Mutating an antibody Fv against a GIY-YIG nuclease family protein

The starting design was an antibody Fv modelled against a GIY-YIG nuclease family protein from Idiomarina sp. 29L, possibly just one domain of it. All structures and binding effects described here were computed, not measured.

Target: MSWFVYILKCSDNTYYTGVTKDLKRRVEEHNGDDKKAAKYTKSRRPVCLFWSEPHESRSSACQREAAIKRMRRTEKVELASGV

Starting design: VH: EVQLVQSGPELKKPGASVKVSCKASGYTFTNDPINWVRQAPGQGLEWMGWIYPGTGKTTYADDFKGRFVFSLDTSVSTAYLQISSLKAEDTAVYYCERSGTTDNWGQGTLVTVSS VL: DIQVTQSPSSLSASVGDRVTITCITSTDDGYIANWYQQKPGKVPKLLISGSIILQPGVPSRFSGSGSGTDFTLTISSLQPEDVATYYCLQARKKLATFGQGTKVEIK

This is the structural model for those sequences.
């Protein structure tokens, strides 16, 4: 079962990075579940899936997540062409 | 309300050049890339590439490296597509589109190239 | 560039039918596959982002699935207003490619 690193684009045009096993469920939680959504995304709804990347392990996904969180906004935008 | 308003239709002869404009309003122009998309008559959509007003960086699909040039004037929130050495096969509608999951398209610009 | 093959090229179905459109990519990098609808004479409209996320205002009869190289758009019960050409767009590594489109008609 794959892990995913993902980036959400928030309504204020900021970006949120996370890790999950289930992209659809997690995006739905961010947009509609006040208990399971991150505080950051809950106050910035709606959020949209901007980019994702599959990983074979949680460790690999978390390492990639940390690297993405260190990126400047412009680097995150450039990470995903056409989207 | 986000709008992308493109310049009007163009009729050109082979060998000429054309510059299509795409004026953005209703959002911060430098936040999001602009995609350029071509649709020849009766054909499907072709992704040409994008330009990011935040950095000026461009990316072109392989078939559009050369005669096709994206540019910007950020002072008027406008993206441009220039096509040089026009050929008959360049006849198409050219769209600009705001990149991201919130979808905004220009109305399209028909460029017709005929002798 | 990414090669994207969309099938079928066209289809004709009755109102209420389940319609499935597939999009197969030349690489398995696992990424965004957006789905667009273009009605005759109109500009394209985004239906599904990130392969699976239905856009606001899009009827729930539309759904997306898949990952890797195989992606699917499903219309669970075709309606007359769904007559359009549907395109997948695959984006990875700063490049994107449209499939050739699927024209959907009512019998």
């Amino acid at each position: 079962m794959s892990w995913f690193v993902y980036i959400l684009k928030c309504s204020d045009n900021t970006y949120y990075t996370g890790v999950t096993k289930d992209l659809k469920r997690r995006v739905e939680e961010h947009n509609g579940d006040d208990k399971k959504a991150a505080k950051y995304t809950k106050s910035r709804r709606p959020v949209c899936l901007f980019w994702s990347e599959p990983h074979e392990s949680r460790s690999s996904a978390c390492q990639r997540e940390a690297a993405i969180k260190r990126m400047r906004r412009t680097e995150k935008v450039e990470l995903a062409s056409g989207v | 309300e986000v709008q992308l308003v493109q310049s009007g239709p163009e009729l050109k002869k082979p060998g000429a050049s054309v510059k299509v404009s795409c004026k953005a309003s209703g959002y911060t122009f430098t936040n999001d890339p602009i995609n350029w998309v071509r649709q020849a008559p009766g054909q499907g959509l072709e992704w040409m590439g994008w330009i990011y007003p935040g950095t000026g960086k461009t990316t072109y699909a392989d078939d559009f490296k050369g005669r096709f040039v994206f540019s910007l004037d950020t002072s008027v929130s406008t993206a441009y597509l220039q096509i040089s050495s026009l050929k008959a096969e360049d006849t198409a509608v050219y769209y600009c589109e705001r990149s991201g999951t919130t979808d905004n398209w220009g109305q399209g610009t028909l460029v017709t190239v005929s002798s | 560039d990414i090669q994207v093959t969309q099938s079928p090229s066209s289809l004709s179905a009755s109102v209420g039918d389940r319609v499935t459109i597939t999009c197969i990519t030349s690489t398995d990098d696992g990424y965004i596959a957006n789905w667009y609808q273009q009605k005759p004479g109109k500009v394209p409209k985004l239906l599904i982002s990130g392969s699976i996320i239905l856009q606001p205002g899009v009827p729930s009869r539309f759904s997306g699935s898949g990952s890797g190289t195989d992606f699917t758009l499903t219309i669970s019960s075709l309606q007359p207003e769904d007559v359009a050409t549907y395109y997948c767009l695959q984006a990875r590594k700063k490049l994107a490619t449209f499939g050739q489109g699927t024209k959907v008609e009512i019998k």

H: and L: mark the binder's heavy and light chains, each numbered sequentially, and residues without a prefix are the target's. The heavy chain lay along the helix bearing R73, T74, V77, E78 and S81, with H:D32 forming a salt bridge to K9 on a nearby strand. The light chain covered strand residues L49 and W51, helix residues L23, K24 and V27, and the target's C-terminal end. Each mutant was built on the baseline, the best design up to that point.

Applied to the starting design, H:D32N/H:W50Y was predicted to be highly detrimental to binding. The mutations removed the charge that paired with K9 and shrank the CDR-H2 ring resting on E78 and S81. No reliable pose emerged, and either change could have been responsible.

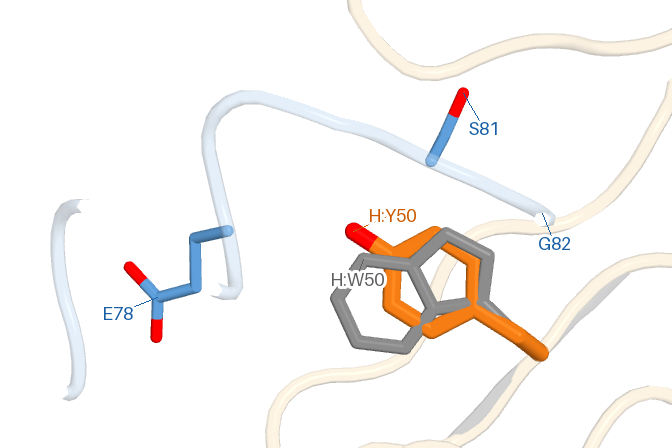
H:W50Y laid onto the earlier pose near E78, S81 and G82, with the old side chain gray, the new one orange and target residues blue. Each close-up shows one of several predicted models, with close polar atoms joined by dashes; some don't hold up in repeat predictions, and the text doesn't count them.

Following H:T101F, the binder was predicted to bind about as strongly as before. In CDR-H3, threonine had touched C48, and the larger phenylalanine reached K9 as well. However, H:Y52 lost its hydrogen bond to R73, perhaps offsetting the added packing. The baseline stayed unchanged.

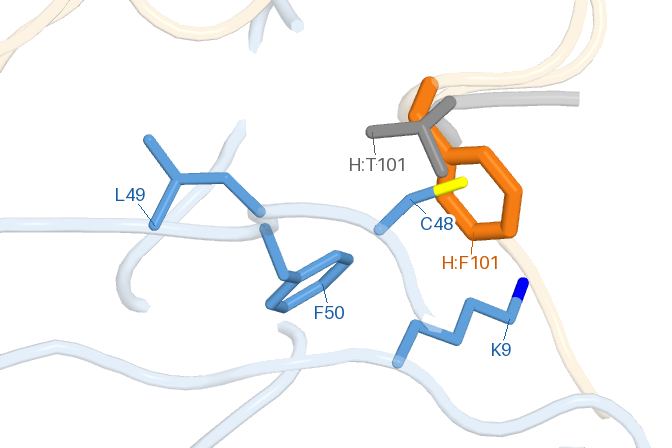
H:T101F beside target K9, C48, L49 and F50.

With H:P33I/L:I53D in place, the binder appeared to fall far below the baseline in predicted binding. H:P33 had rested on V77 and L:I53 on V27, but the mutant could not be placed reliably. A carboxylate against valine is plausibly costly, though the two mutations were not separated.

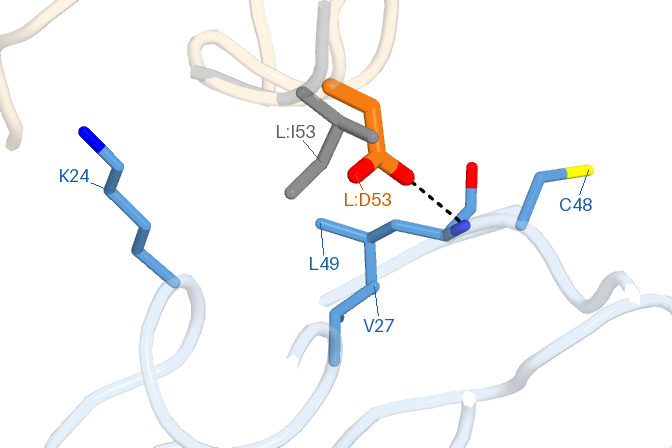
L:I53D beside target K24, V27, C48 and L49.

H:W50R was predicted to be very damaging to binding and left no dependable pose. Although arginine might in principle pair with E78, the tryptophan's broad, flat face against E78 and S81 was probably worth more than a positive charge.

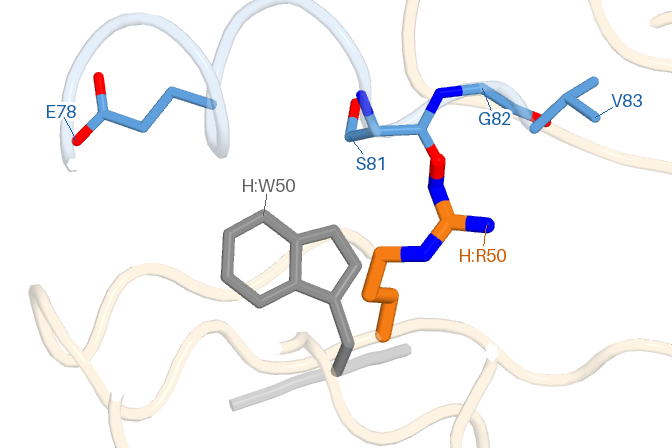
H:W50R beside target E78, S81, G82 and V83.

After H:T101F/L:I52F, predicted binding was stronger, and this mutant became the baseline. H:F101 now spread over P46, V47 and C48. In CDR-L2, L:F52 kept the isoleucine's contact with K24 but not L23, while L:L89 gained packing on V83. Since H:T101F alone had been neutral, the gain presumably came from L:I52F or from the pairing.

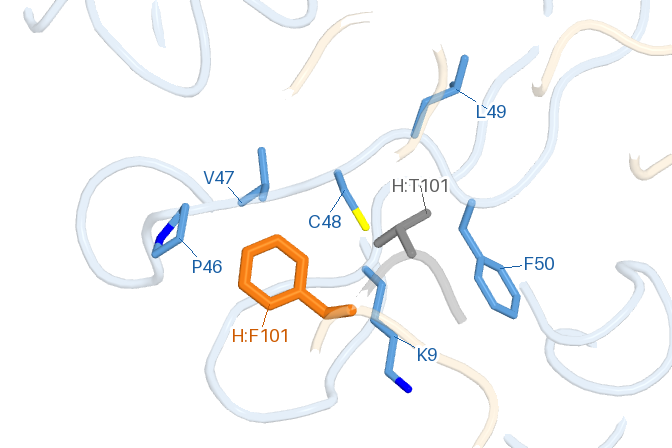
H:T101F beside target K9, P46, V47, C48, L49 and F50.

Carrying H:P33L, the binder was predicted to underperform the baseline. Leucine kept the proline's contact with V77 and added G82, so the contacts did not explain the decline.

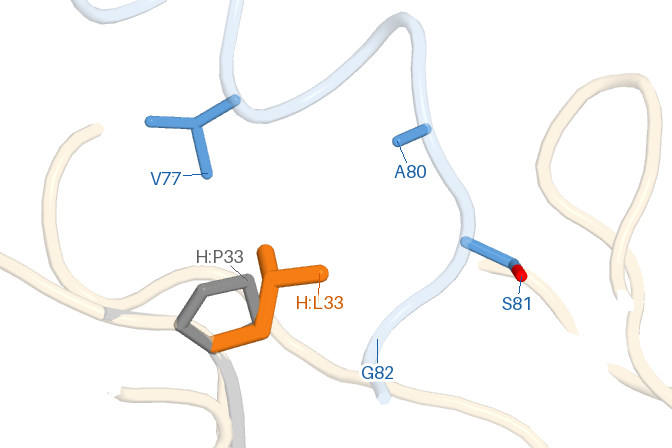
H:P33L beside target V77, A80, S81 and G82.

H:P33V was predicted to be roughly neutral for binding and was not kept. Valine packed on S81 instead of V77, and H:W50 came away from E78. This CDR-H1 position could evidently accept another small nonpolar residue.

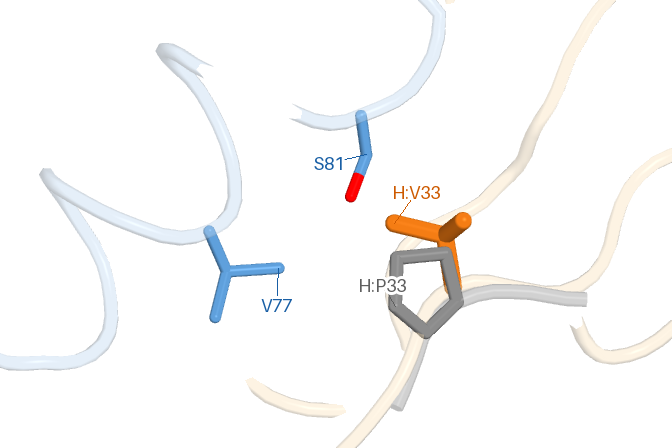
H:P33V beside target V77 and S81.

Following H:G100R/L:R92N, the binder was expected to bind much more weakly. The glycine's backbone hydrogen bond with V83 gave way to an arginine bond to the backbone of A80, while position L:92 stayed peripheral. New hydrogen bonds formed to S81 and G82, but H:N31 lost its bond to R73, H:W50 left E78 and H:F101 left C48. A bulky residue in place of glycine may have disturbed CDR-H3, though it was not tested alone.

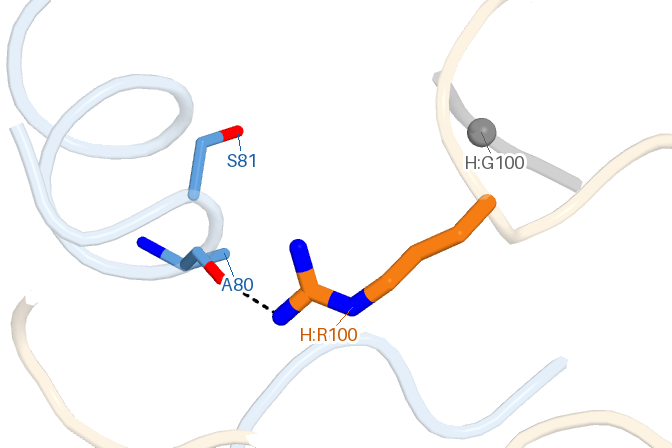
H:G100R near target A80 and S81, with the old binder laid onto the new pose.

With H:D32Y, the binder appeared to trail the baseline in predicted affinity. The aspartate had by now formed salt bridges with both K9 and R73, whereas tyrosine packed on N13 and hydrogen-bonded to it. New contacts from H:W47 to S81 and H:G100 to K9 did not compensate, suggesting that this basic patch favored a negative charge.

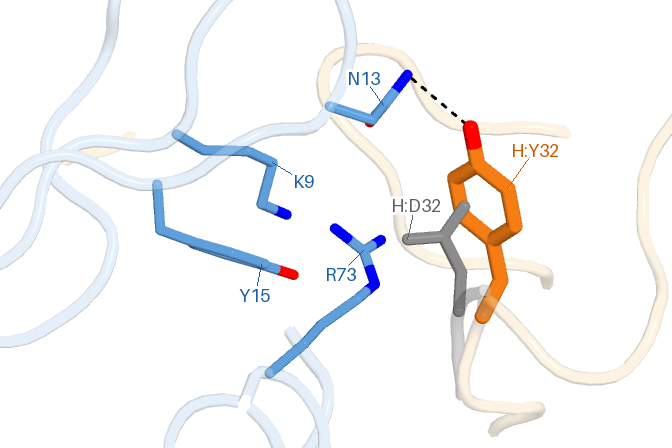
H:D32Y beside target K9, N13, Y15 and R73.

H:Y52R/H:F101Y was predicted to harm binding severely, and no trustworthy pose remained. One mutation replaced the ring lying across T74, V77 and E78 with a flexible cation, and the other added a hydroxyl to the ring on P46, V47 and C48. Either could have spoiled the packing.

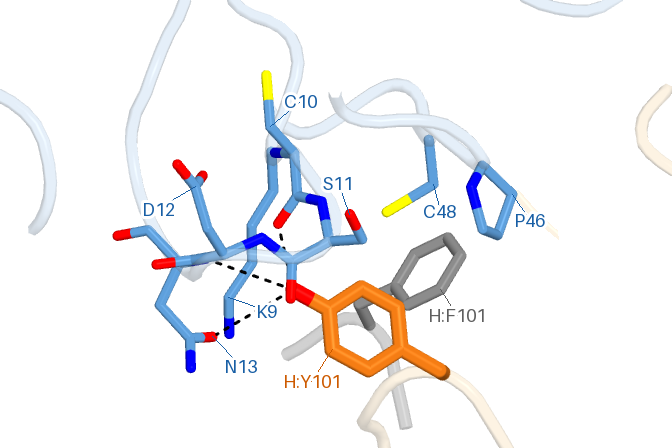
H:F101Y beside target K9, C10, S11, D12, N13, P46 and C48.

After H:N31D/H:K57A/H:G100L/L:A91N, modelled binding was weaker. Position H:31 traded its R73 contacts for a hydrogen bond to N13, and alanine at H:57 gave up the salt bridge with E78. H:L100 lost the glycine's bond to V83, and L:N91 lost the alanine's packing there. Despite new contacts from H:W50 and L:K94, these losses together plausibly explained the decline.

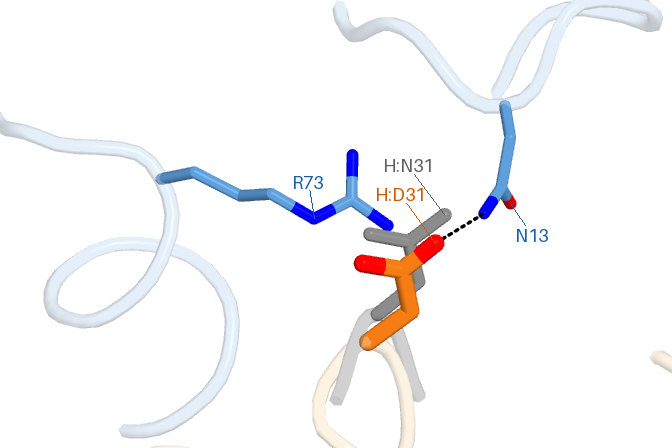
H:N31D beside target N13 and R73.

With L:I32F in place, the binder was predicted to outbind the baseline, and the mutation was carried forward. This CDR-L1 position had packed on L49, F50 and W51, and now met W51, S52 and V83. L:Y31 also reached W51, L:F52 moved from K24 to F4, and L:I53 picked up K24. A larger aromatic side chain probably suited the strand surface around W51.

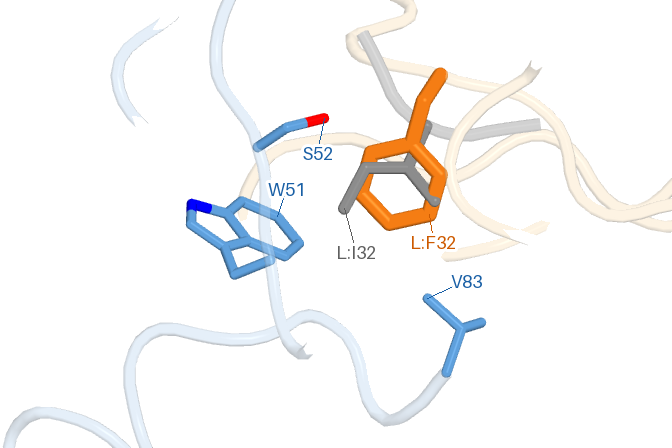
L:I32F near target W51, S52 and V83, with the old binder laid onto the new pose.

L:D29V was predicted to benefit binding and joined the baseline. Neither aspartate nor valine made steady contact with the target, so the effect was probably indirect. The pose shifted: H:N31 packed on R73, H:D32 gained a salt bridge to R73 and a hydrogen bond to N13, and H:R98 no longer sat near the like-charged K9. These changes may have outweighed the loss of H:W50's packing on E78 and H:Y52's bond to R73.

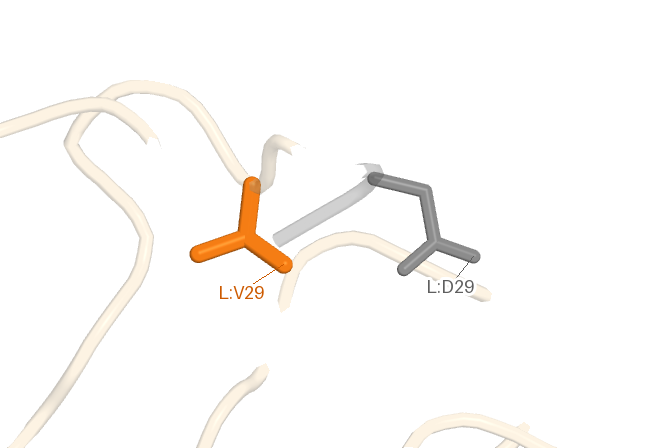
L:D29V, with the old binder laid onto the new pose and no target residue close enough to draw.

Following H:T55S/H:F101Y/L:F32P/L:P56V, the binder was predicted to bind far more weakly. H:S55 kept the hydrogen bond to E78 but lost the threonine's packing on T74 and E78. H:F101 had spanned K9 to S11 and P46 to C48, whereas tyrosine held only P46. Proline at L:32 withdrew from the L49 to W51 strand, L:V56 let go of P46, and the pose shifted. So much packing vanished together that no single mutation could be blamed.

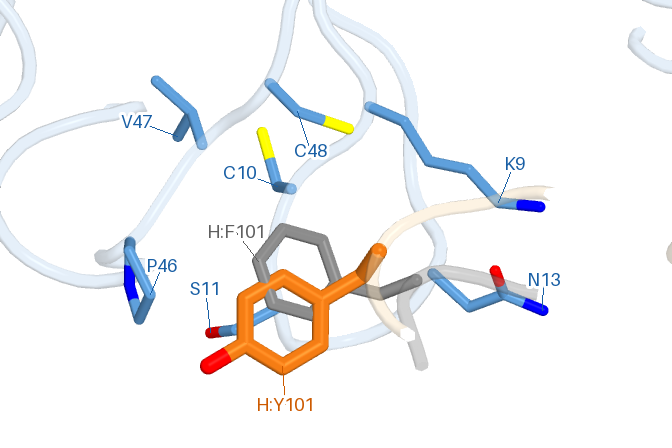
H:F101Y beside target K9, C10, S11, N13, P46, V47 and C48.

With H:N31D/H:P33L/L:I53M/L:K94G, the binder appeared to surpass the baseline in predicted binding, and all four mutations were kept. H:D31 retained its R73 contacts and added a salt bridge, while the longer L:M53 extended packing from V27 and C48 to L49. H:L33 stayed on V77, and L:G94 gave up the lysine's contact with G82. The salt bridge and methionine packing were plausible contributors, but neither was isolated. H:P33L had been unfavorable alone, so it may have been carried by its partners or better suited to the shifted pose.

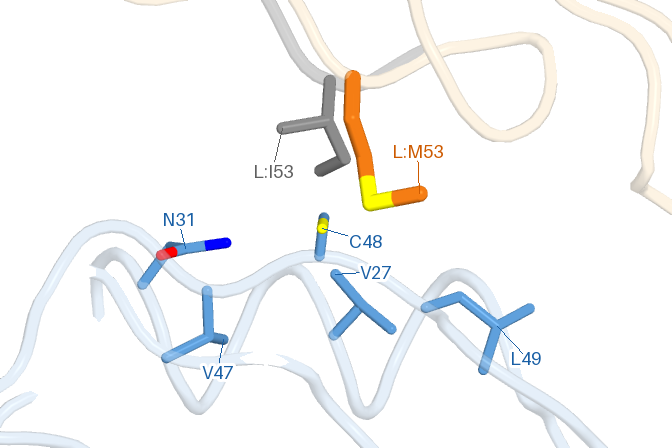
L:I53M beside target V27, N31, V47, C48 and L49.

L:K93G was predicted to leave binding essentially unchanged and was not adopted. Lysine and glycine alike only grazed A80, S81 and G82, so this CDR-L3 side chain probably contributed little.

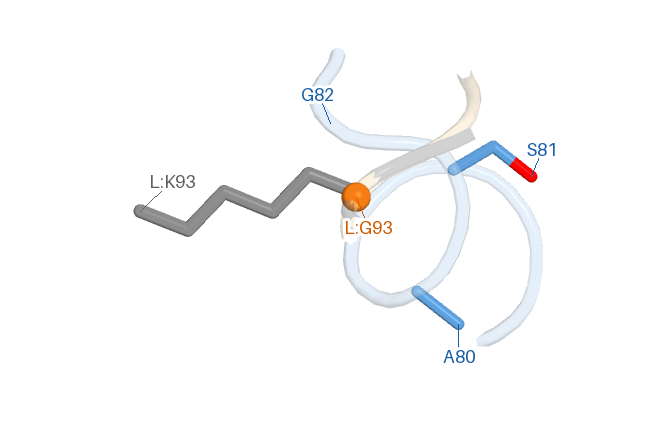
L:K93G beside target A80, S81 and G82.

After L:F32Q, predicted binding was much weaker. Phenylalanine had rested on L49, F50 and W51 in the baseline, whereas glutamine merely brushed W51, S52 and A80. H:F101 also lost V47 and L:Y31 lost K24, although H:G100 gained a backbone bond to K9. A polar amide seemed a poor substitute for either isoleucine or phenylalanine on this hydrophobic strand.

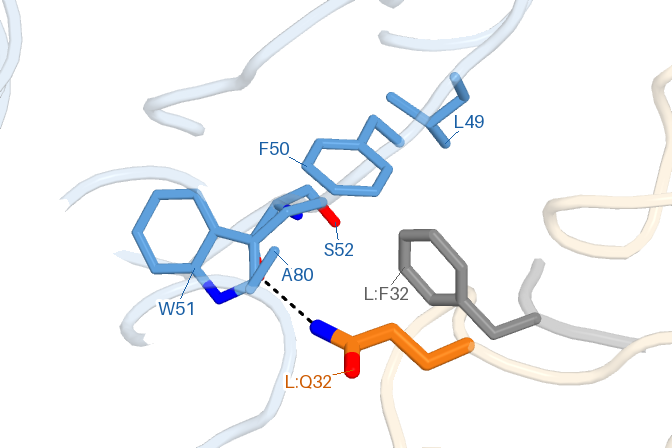
L:F32Q beside target L49, F50, W51, S52 and A80.

The best design overall carried H:N31D/H:P33L/H:T101F/L:D29V/L:I32F/L:I52F/L:I53M/L:K94G. It was predicted to bind far better than the starting design, with a confidently modelled interface.

Final design: VH: EVQLVQSGPELKKPGASVKVSCKASGYTFTDDLINWVRQAPGQGLEWMGWIYPGTGKTTYADDFKGRFVFSLDTSVSTAYLQISSLKAEDTAVYYCERSGFTDNWGQGTLVTVSS VL: DIQVTQSPSSLSASVGDRVTITCITSTDVGYFANWYQQKPGKVPKLLISGSFMLQPGVPSRFSGSGSGTDFTLTISSLQPEDVATYYCLQARKGLATFGQGTKVEIK

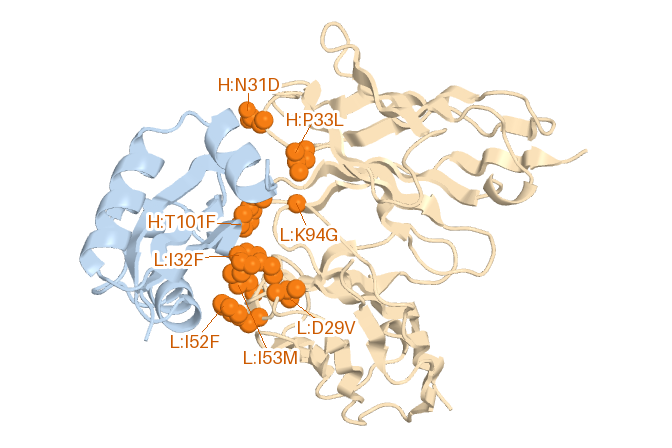
The whole final complex, with the target pale blue, the binder pale orange and side chains that differ from the start as orange spheres.

The predictions favored large nonpolar side chains over the target's strands and neighboring helix: phenylalanine at L:32 on L49, F50 and W51, phenylalanine at H:101 between K9 and the P46 to C48 stretch, and L:Y31, L:F52 and L:M53 around K24, V27 and L49. They also favored aspartates at H:31 and H:32 facing R73 and K9. Along the C-terminal helix, the best design retained aromatic H:W50 and H:Y52, with H:T55 and H:K57 providing polar partners for E78. Away from the contacts, valine was preferred to aspartate at L:29.

The clearest changes to avoid, each unfavorable alone in the predictions, were arginine at H:50, glutamine at L:32 and tyrosine in place of the charge at H:32. Bulky residues at H:100, tyrosine at H:101, arginine at H:52 and aspartate at L:53 appeared only in combinations predicted to bind worse, making them suspect but unproven.